# A nanobody against a bacterial COQ10 START domain protein

The target is a bacterial coenzyme Q-binding protein COQ10 START domain-containing protein.

Target sequence: MRRLATCESLIAAPTSAVMAVIGDLERHWELLGPLVTVARLERDTNGHPVGAELVVRGPCGSRRRVRTRVESVDARSLVGLAVAGRSGAPTRVRVRWRVEPAPSPGTTRVQLEIAAVELRAFDRTLVLLGGRRLLQRIAAHAVAALAATVDADEGARNPRAVTPRARRWR

Starting nanobody, numbered sequentially rather than by an antibody scheme: EVQLVESGGGLVQAGGSLRLSCAASGSTENFLFMGWYRQAPGKQRVVVASISDDGTTEYSNSVKGRFTISRDNAKNTVYLQMNSLKPEDTAVYYCWLLSISVQSYWGQGTQVTVSS

The predicted pose of the binder on its target:
């Protein structure tokens, strides 16, 4: 399995607060924008989200449809498998979120890794021509969006905190 | 469907203690996290304490040393022992659980009021 992108950050919040944002599957894939649009959520028979159909925007206005599903989750990670293409060998990419307590109390180290499980020949060529840069931008955005969402939830302790509607949770 | 039953809130004088509990019924699955958030009037809901399925606990700095979180996996119940309570601890306390199927559940909230 080949790493295509990675990004990590320190977030001033406990791991549970970080995982609460990552594990909110109704909004999970929105962290990936703006180059990624959620076309629809895929739900199980109980109506719970288990995956999504995404549209990834690339250079020159190109668009690629990607289907992703949650592959595994535990207290330290959430892993999704993303599949693009059909007819023959599809491209498969694994997206892994990892969270762990940092040495500083109340701080979490978060890593997002994007790795190829299987690449079609055309996708291998795109990686060589700069496709890794696109994925790195997506990963960097996702980690920044996560940090911003967690910071907003912790805003009451920040002197510049906004006291907006207290209904972020439902 | 999972139902959360919170209990243990109320009115207490500063320096006193309360014990919150939250039981999840209607589910056979394990929970990755169980925890407590609180929301003071006019403020955002913030994490107070959490405990993971491997027993790892985390506390906000404002409650560390005074509050203790624990869980009973056989009963799918999380507890928050709150000692040395201060007026600043006055808030609505919400139970939060994240299941292994990545479903988030919130309690309806229980009021804790600490008088000076």
């Amino acid at each position: 399995m080949r790493r295509l992108a990675t990004c990590e950050s320190l977030i001033a919040a406990p791991t549970s607060a970080v995982m609460a944002v990552i594990g909110d599957l109704e909004r999970h894939w929105e962290l990936l924008g703006p180059l990624v649009t959620v076309a629809r959520l895929e739900r199980d028979t109980n109506g719970h989200p288990v995956g999504a159909e995404l549209v990834v925007r690339g250079p020159c206005g190109s668009r690629r449809r990607v289907r992703t599903r949650v592959e595994s989750v535990d207290a330290r990670s959430l892993v999704g498998l993303a599949v693009a293409g059909r007819s023959g060998a599809p491209t498969r990419v694994r997206v892994r979120w990892r969270v762990e307590p940092a040495p500083s109390p109340g701080t979490t180290r978060v890593q997002l890794e994007i790795a190829a499980v299987e690449l079609r020949a055309f996708d291998r060529t795109l990686v060589l021509l700069g496709g890794r840069r696109l994925l790195q931008r997506i990963a960097a955005h996702a980690v920044a969006a996560l940090a911003a969402t967690v910071d907003a939830d912790e805003g009451a302790r920040n002197p510049r905190a906004v006291t907006p509607r207290a209904r972020r949770w439902r | 469907e999972v139902q959360l039953v919170e209990s243990g809130g109320g009115l207490v004088q500063a320096g006193g203690s309360l014990r919150l509990s939250c039981a999840a019924s209607g589910s056979t699955e394990n929970f990755l996290f169980m925890g407590w958030y609180r929301q003071a009037p006019g403020k955002q809901r913030v994490v107070v304490a959490s405990i993971s399925d491997d027993g790892t606990t985390e506390y906000s700095n404002s409650v560390k040393g005074r509050f203790t979180i624990s869980r009973d996996n056989a009963k799918n119940t999380v507890y928050l022992q709150m000692n040395s309570l201060k007026p600043e601890d006055t808030a609505v306390y919400y139970c939060w659980l994240l299941s292994i199927s990545v479903q988030s559940y919130w309690g309806q909230g229980t009021q804790v009021t600490v008088s000076s």

Nothing here is measured; every structure and every effect on binding is a computed prediction.

## CDR1 and CDR2 beside the target's helix

With p.Leu32Val, the nanobody is predicted to bind more tightly than the starting design. In CDR1, Leu32 lies against the target's Val73 and Asp74, whereas the shorter valine meets Asp74 and Ala75. The binder also repositions: its Val47 reaches target Ala17, and its Glu58 adds a hydrogen bond to target Ser16. The gain may come from this reseating, and the candidate becomes the best design so far.

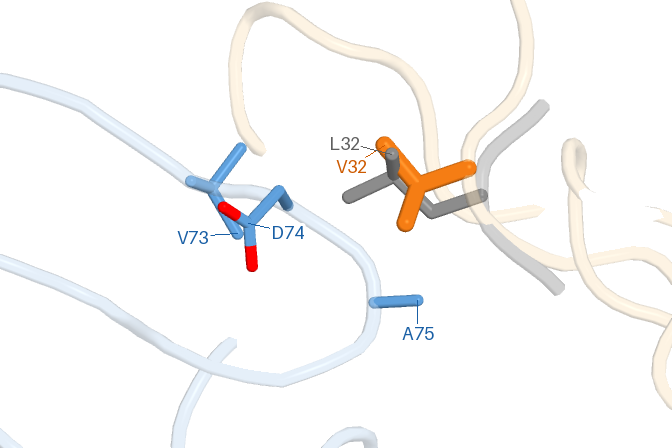
p.Leu32Val beside Val73, Asp74 and Ala75, with the old side chain gray, the new one orange and target residues blue. In every panel, a dashed line is a polar contact in that particular model; the text follows the consensus of the predictions, so the two can differ.

p.Phe33Gln/p.Glu58Gln greatly weakens predicted binding, leaving no reliable pose, and is dropped. Binder Phe33 normally covers the target's Ser16, Met19 and Ala75, while Glu58 in CDR2 hydrogen-bonds to Thr15 and Ser16, including their backbone. A carboxylate suits the exposed amides at the start of a helix, so losing either that charge or the ring could be responsible.

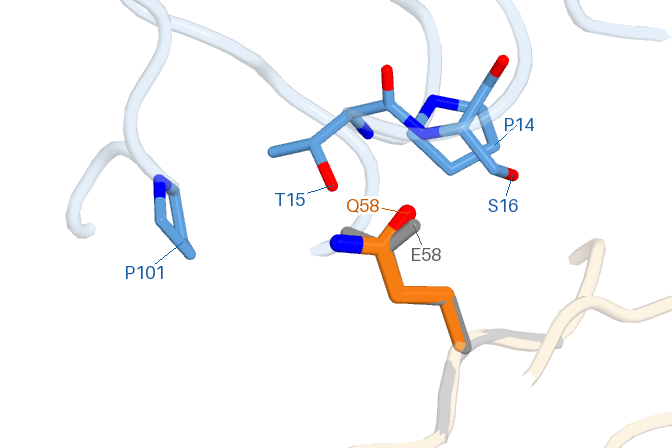
p.Glu58Gln laid onto the earlier pose, near target Pro14, Thr15 and Ser16.

## CDR3 and its neighbors

With p.Met34Ile/p.Val102Leu in place, the modeled binder engages the target better than the best design so far. Neither residue at binder position 34 makes lasting contact. In CDR3, Leu102 keeps valine's target partners, Gly23, Leu25 and Val73, and may fill this greasy patch more fully. The pose moves, costing hydrogen bonds from Glu58 to target Ser16 and from Gln103 to target His48. Both replacements carry forward, their contributions unresolved.

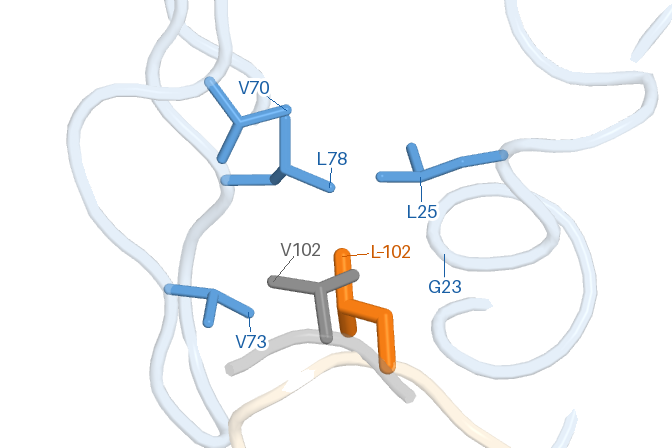
p.Val102Leu among target Gly23, Leu25 and Val73.

Modeled next is p.Val32Leu/p.Gln103Val, which appears to enhance binding and becomes the best design so far. The restored Leu32 touches target Asp74 but gives up Ala75, and binder Lys64 gains contact with target Pro105. Val103 rests against target His48 as glutamine did, and a nonpolar side chain may suit a spot whose hydrogen bond is already gone. Since valine won earlier at position 32, the benefit may lie at 103, though neither replacement is isolated here.

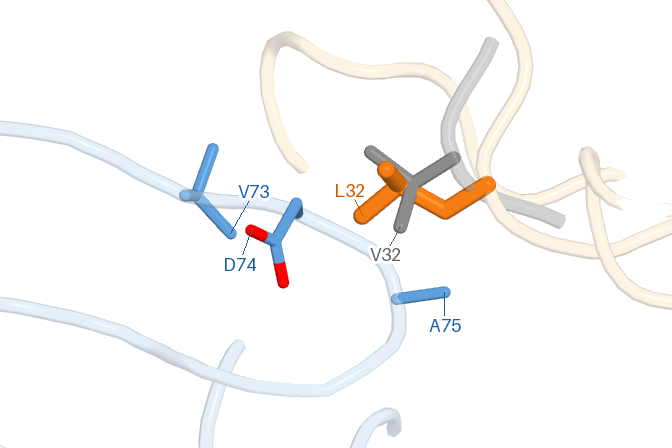
p.Val32Leu beside target Val73, Asp74 and Ala75.

## Around the target's Thr15 and Ser16

The p.Thr56Trp/p.Glu58Asn candidate is predicted to bind far more loosely than the best design so far, with no dependable placement. Binder Thr56 only grazes target Arg76, and tryptophan adds considerable bulk there. Asparagine, shorter than Glu58 and neutral, probably cannot preserve the hydrogen bonds to target Thr15 and Ser16.

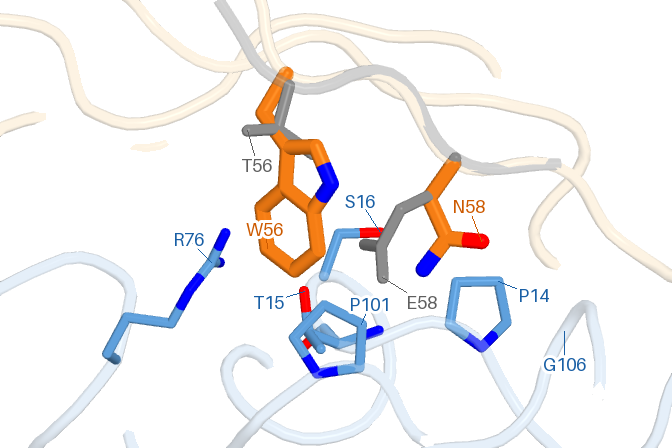
p.Thr56Trp/p.Glu58Asn laid onto the earlier pose, near target Thr15, Ser16 and Arg76.

p.Phe33His/p.Leu102Gly sharply weakens computed binding, and the binder finds no convincing position. Histidine puts a smaller, more polar ring where Phe33 covers target Thr15, Ser16, Met19 and Ala75. Glycine removes the side chain serving target Gly23, Leu25 and Val73, so both replacements plausibly sacrifice hydrophobic burial.

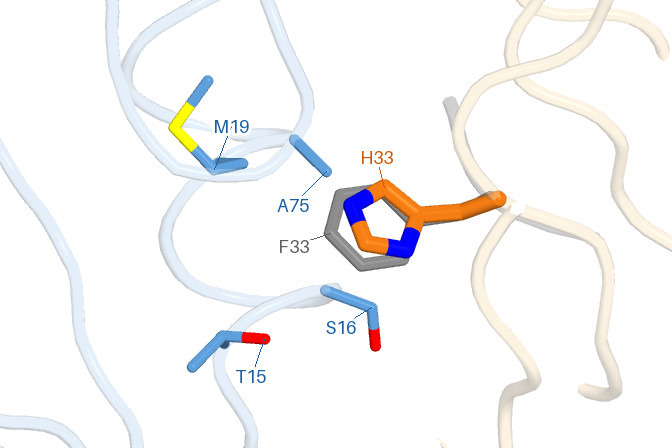
p.Phe33His laid onto the earlier pose, near target Thr15, Ser16, Met19 and Ala75.

With p.Ser50Leu/p.Trp96Asn in place, predicted engagement is much worse, and the pose is uncertain. Binder Ser50 in CDR2 hydrogen-bonds to target Ser16, which leucine's side chain cannot do. Trp96 in CDR3 lays a broad ring over target Ser16 and Ala20, a surface that asparagine is probably too small to cover.

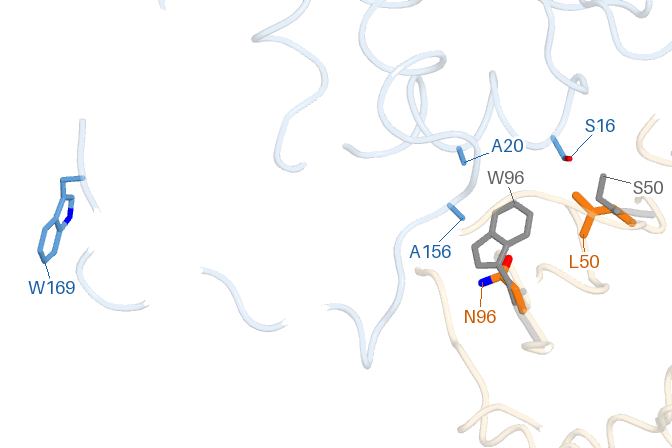
p.Ser50Leu/p.Trp96Asn with target Ser16 and Ala20.

Modeling p.Ser50Gln/p.Glu58Asp suggests severely impaired binding, without a trustworthy complex. Both positions stay polar, but glutamine is longer than serine and aspartate shorter than glutamate. Hydrogen bonding to target Thr15 and Ser16 may therefore depend on exact reach as well as chemistry.

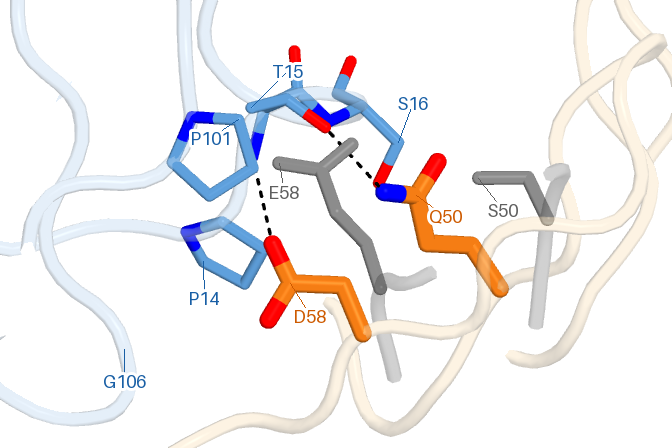
p.Ser50Gln/p.Glu58Asp near target Pro14, Thr15 and Ser16.

## Across the three loops

With p.Ser104Gly, the binder is expected to hold the target more loosely than the best design so far. Neither residue at this CDR3 position touches the target consistently, although the pose changes and binder Trp106 picks up target Ala161. The contacts do not explain the loss; added loop flexibility is one possibility.

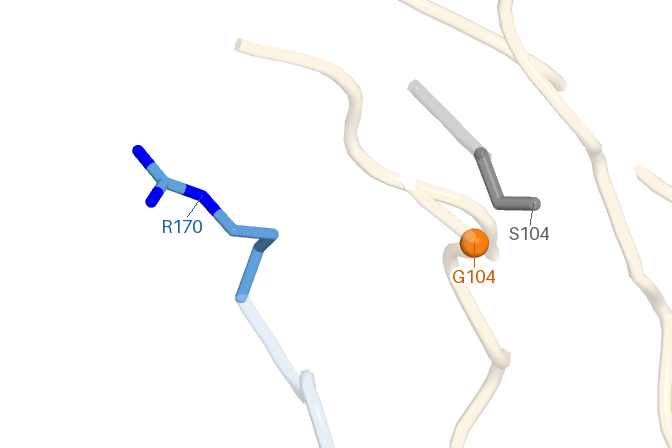
p.Ser104Gly with target Arg170.

p.Phe33Ile/p.Ser52Gly greatly weakens predicted binding. Ile33 keeps target Ser16, Met19 and Ala75 but loses Thr15, while Gly52 retains serine's faint contact with Ala75 and not with Arg76. As the binder moves, its Leu32 gains target Val73 and Asn61 replaces Lys64 against target Pro105. A branched chain may fit worse than a flat ring, or glycine may loosen CDR2.

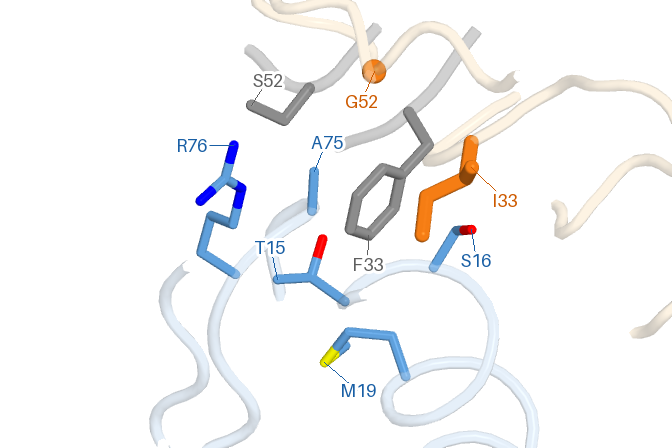
p.Phe33Ile/p.Ser52Gly near target Thr15, Ser16, Met19, Ala75 and Arg76.

With p.Leu32Trp/p.Ser50Asn in place, the target is engaged far less well in the model, and no clear pose emerges. Tryptophan may be too large for Leu32's spot beside target Asp74. Asparagine can form hydrogen bonds, but may crowd target Ser16 where the binder's serine fits.

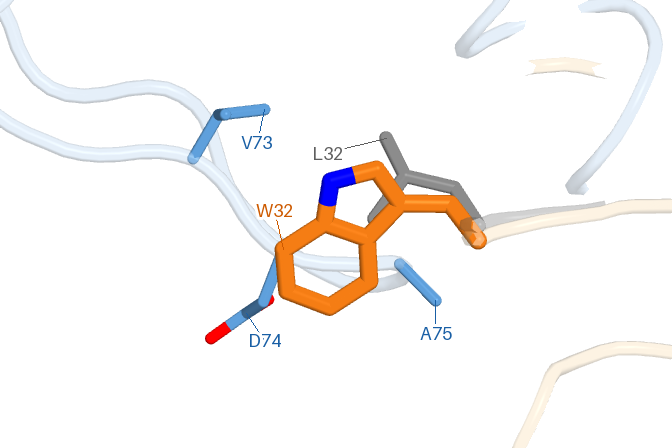
p.Leu32Trp laid onto the earlier pose, beside target Val73, Asp74 and Ala75.

When p.Phe33Val/p.Leu102Phe is modeled, binding appears badly impaired and the placement is unreliable. Both positions remain hydrophobic, which suggests that shape matters too. Valine may cover too little around target Met19, while phenylalanine may overfill the patch at target Gly23, Leu25 and Val73.

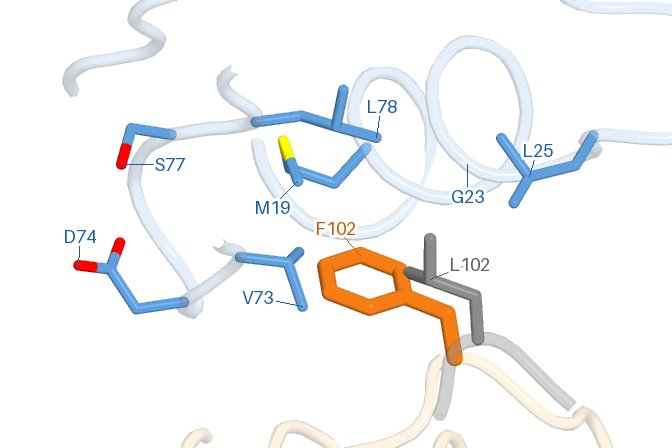
p.Leu102Phe laid onto the earlier pose, near target Gly23, Leu25 and Val73.

The p.Leu32Tyr candidate is predicted to bind much more loosely, with no credible pose. As a lone replacement, it ties the loss to binder position 32. Valine and leucine both fit beside target Asp74, whereas tyrosine and the earlier tryptophan candidate do not settle, suggesting too little room for an aromatic ring.

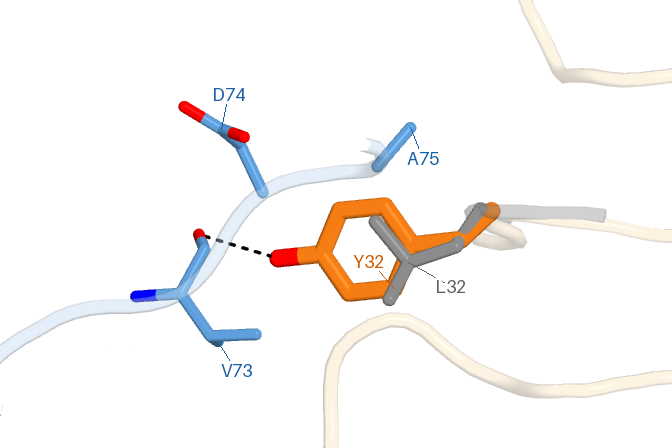
p.Leu32Tyr beside target Val73, Asp74 and Ala75.

p.Asp53Pro/p.Leu102Gln weakens computed binding by a wide margin. Pro53 brushes target Ala75 as aspartate does, Gln102 still meets target Gly23, Leu25 and Val73, and a shift brings binder Leu32 against Val73. Similar contacts can hide poorer chemistry: glutamine sets a polar amide on a nonpolar patch, and proline may strain CDR2.

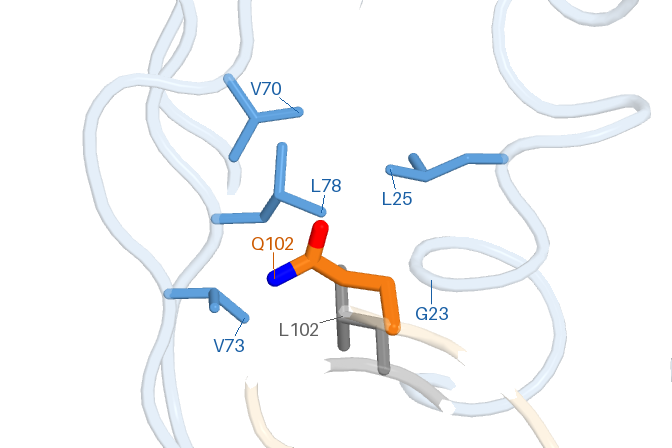
p.Leu102Gln among target Gly23, Leu25 and Val73.

## Along CDR2

With p.Tyr59Asn in place, the target is predicted to be engaged about as well as by the best design so far, which is retained. Both side chains only skim target Pro14 and Gly106, so the ring seems to contribute little.

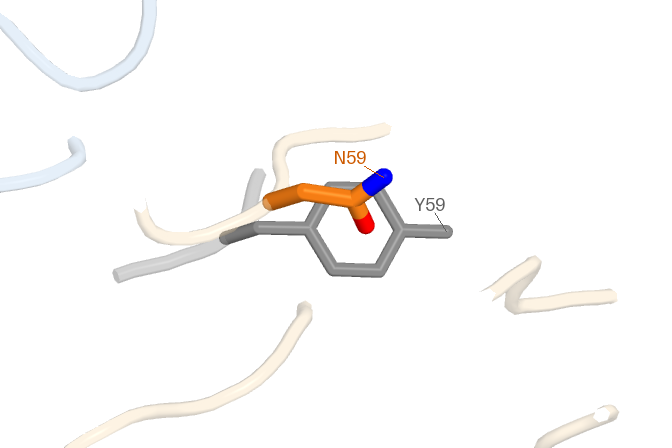
p.Tyr59Asn, with no target residue close enough to be drawn.

Modeled together, the replacements in p.Ser50Leu/p.Thr56Trp appear to impair binding heavily, leaving the pose undetermined. Leucine forfeits the hydrogen bond to target Ser16, and tryptophan adds bulk near target Arg76. Each has appeared in another much weaker candidate, but neither is tested alone.

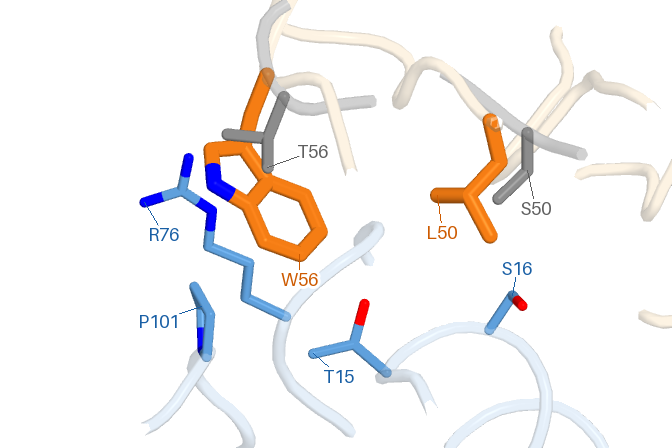
p.Ser50Leu/p.Thr56Trp near target Thr15, Ser16 and Arg76.

## What the target wants

The best design overall carries p.Met34Ile/p.Val102Leu/p.Gln103Val, with position 32 back at leucine. It is predicted to bind far better than the starting nanobody, through a confidently modeled interface.

Its sequence is: EVQLVESGGGLVQAGGSLRLSCAASGSTENFLFIGWYRQAPGKQRVVVASISDDGTTEYSNSVKGRFTISRDNAKNTVYLQMNSLKPEDTAVYYCWLLSISLVSYWGQGTQVTVSS

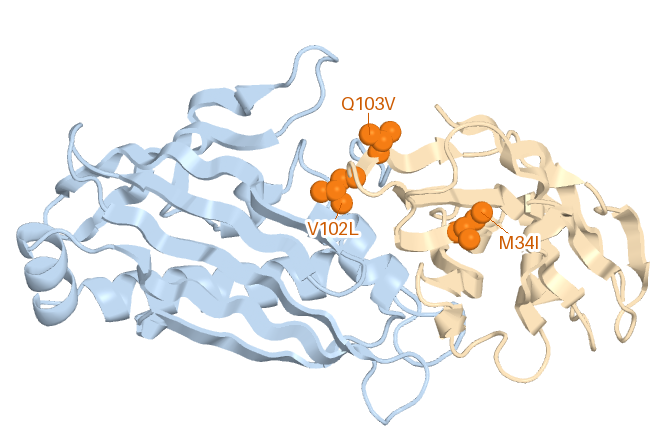
The whole final complex, with the target pale blue, the binder pale orange and side chains that differ from the start as orange spheres.

The predictions favor a close fit around the target's helix at Thr15 and Ser16. On the binder, that means a small hydroxyl at Ser50, a long carboxylate at Glu58, and aromatic cover from Phe33 over target Met19 and from Trp96 over target Ala20. Every candidate altering these positions fares much worse, though always with a second replacement present.

Nearby, the predictions favor modest aliphatic side chains: leucine at 102 for target Gly23, Leu25 and Val73, valine at 103 against target His48, and leucine or valine at 32 beside target Asp74. The modeled rim adds a salt bridge from binder Asp54 to target Arg76, a hydrogen bond from Ser60 to target Asp153, and packing by framework Val46, Val47 and Lys64, all untested by replacement. Position 59 tolerates asparagine.

The clearest things to avoid are tyrosine at 32 and glycine at 104, each predicted to weaken binding on its own. The paired replacements also argue against tryptophan at 32 or 56, anything larger than serine at 50, a shorter or neutral residue at 58, and glycine, glutamine or phenylalanine at 102.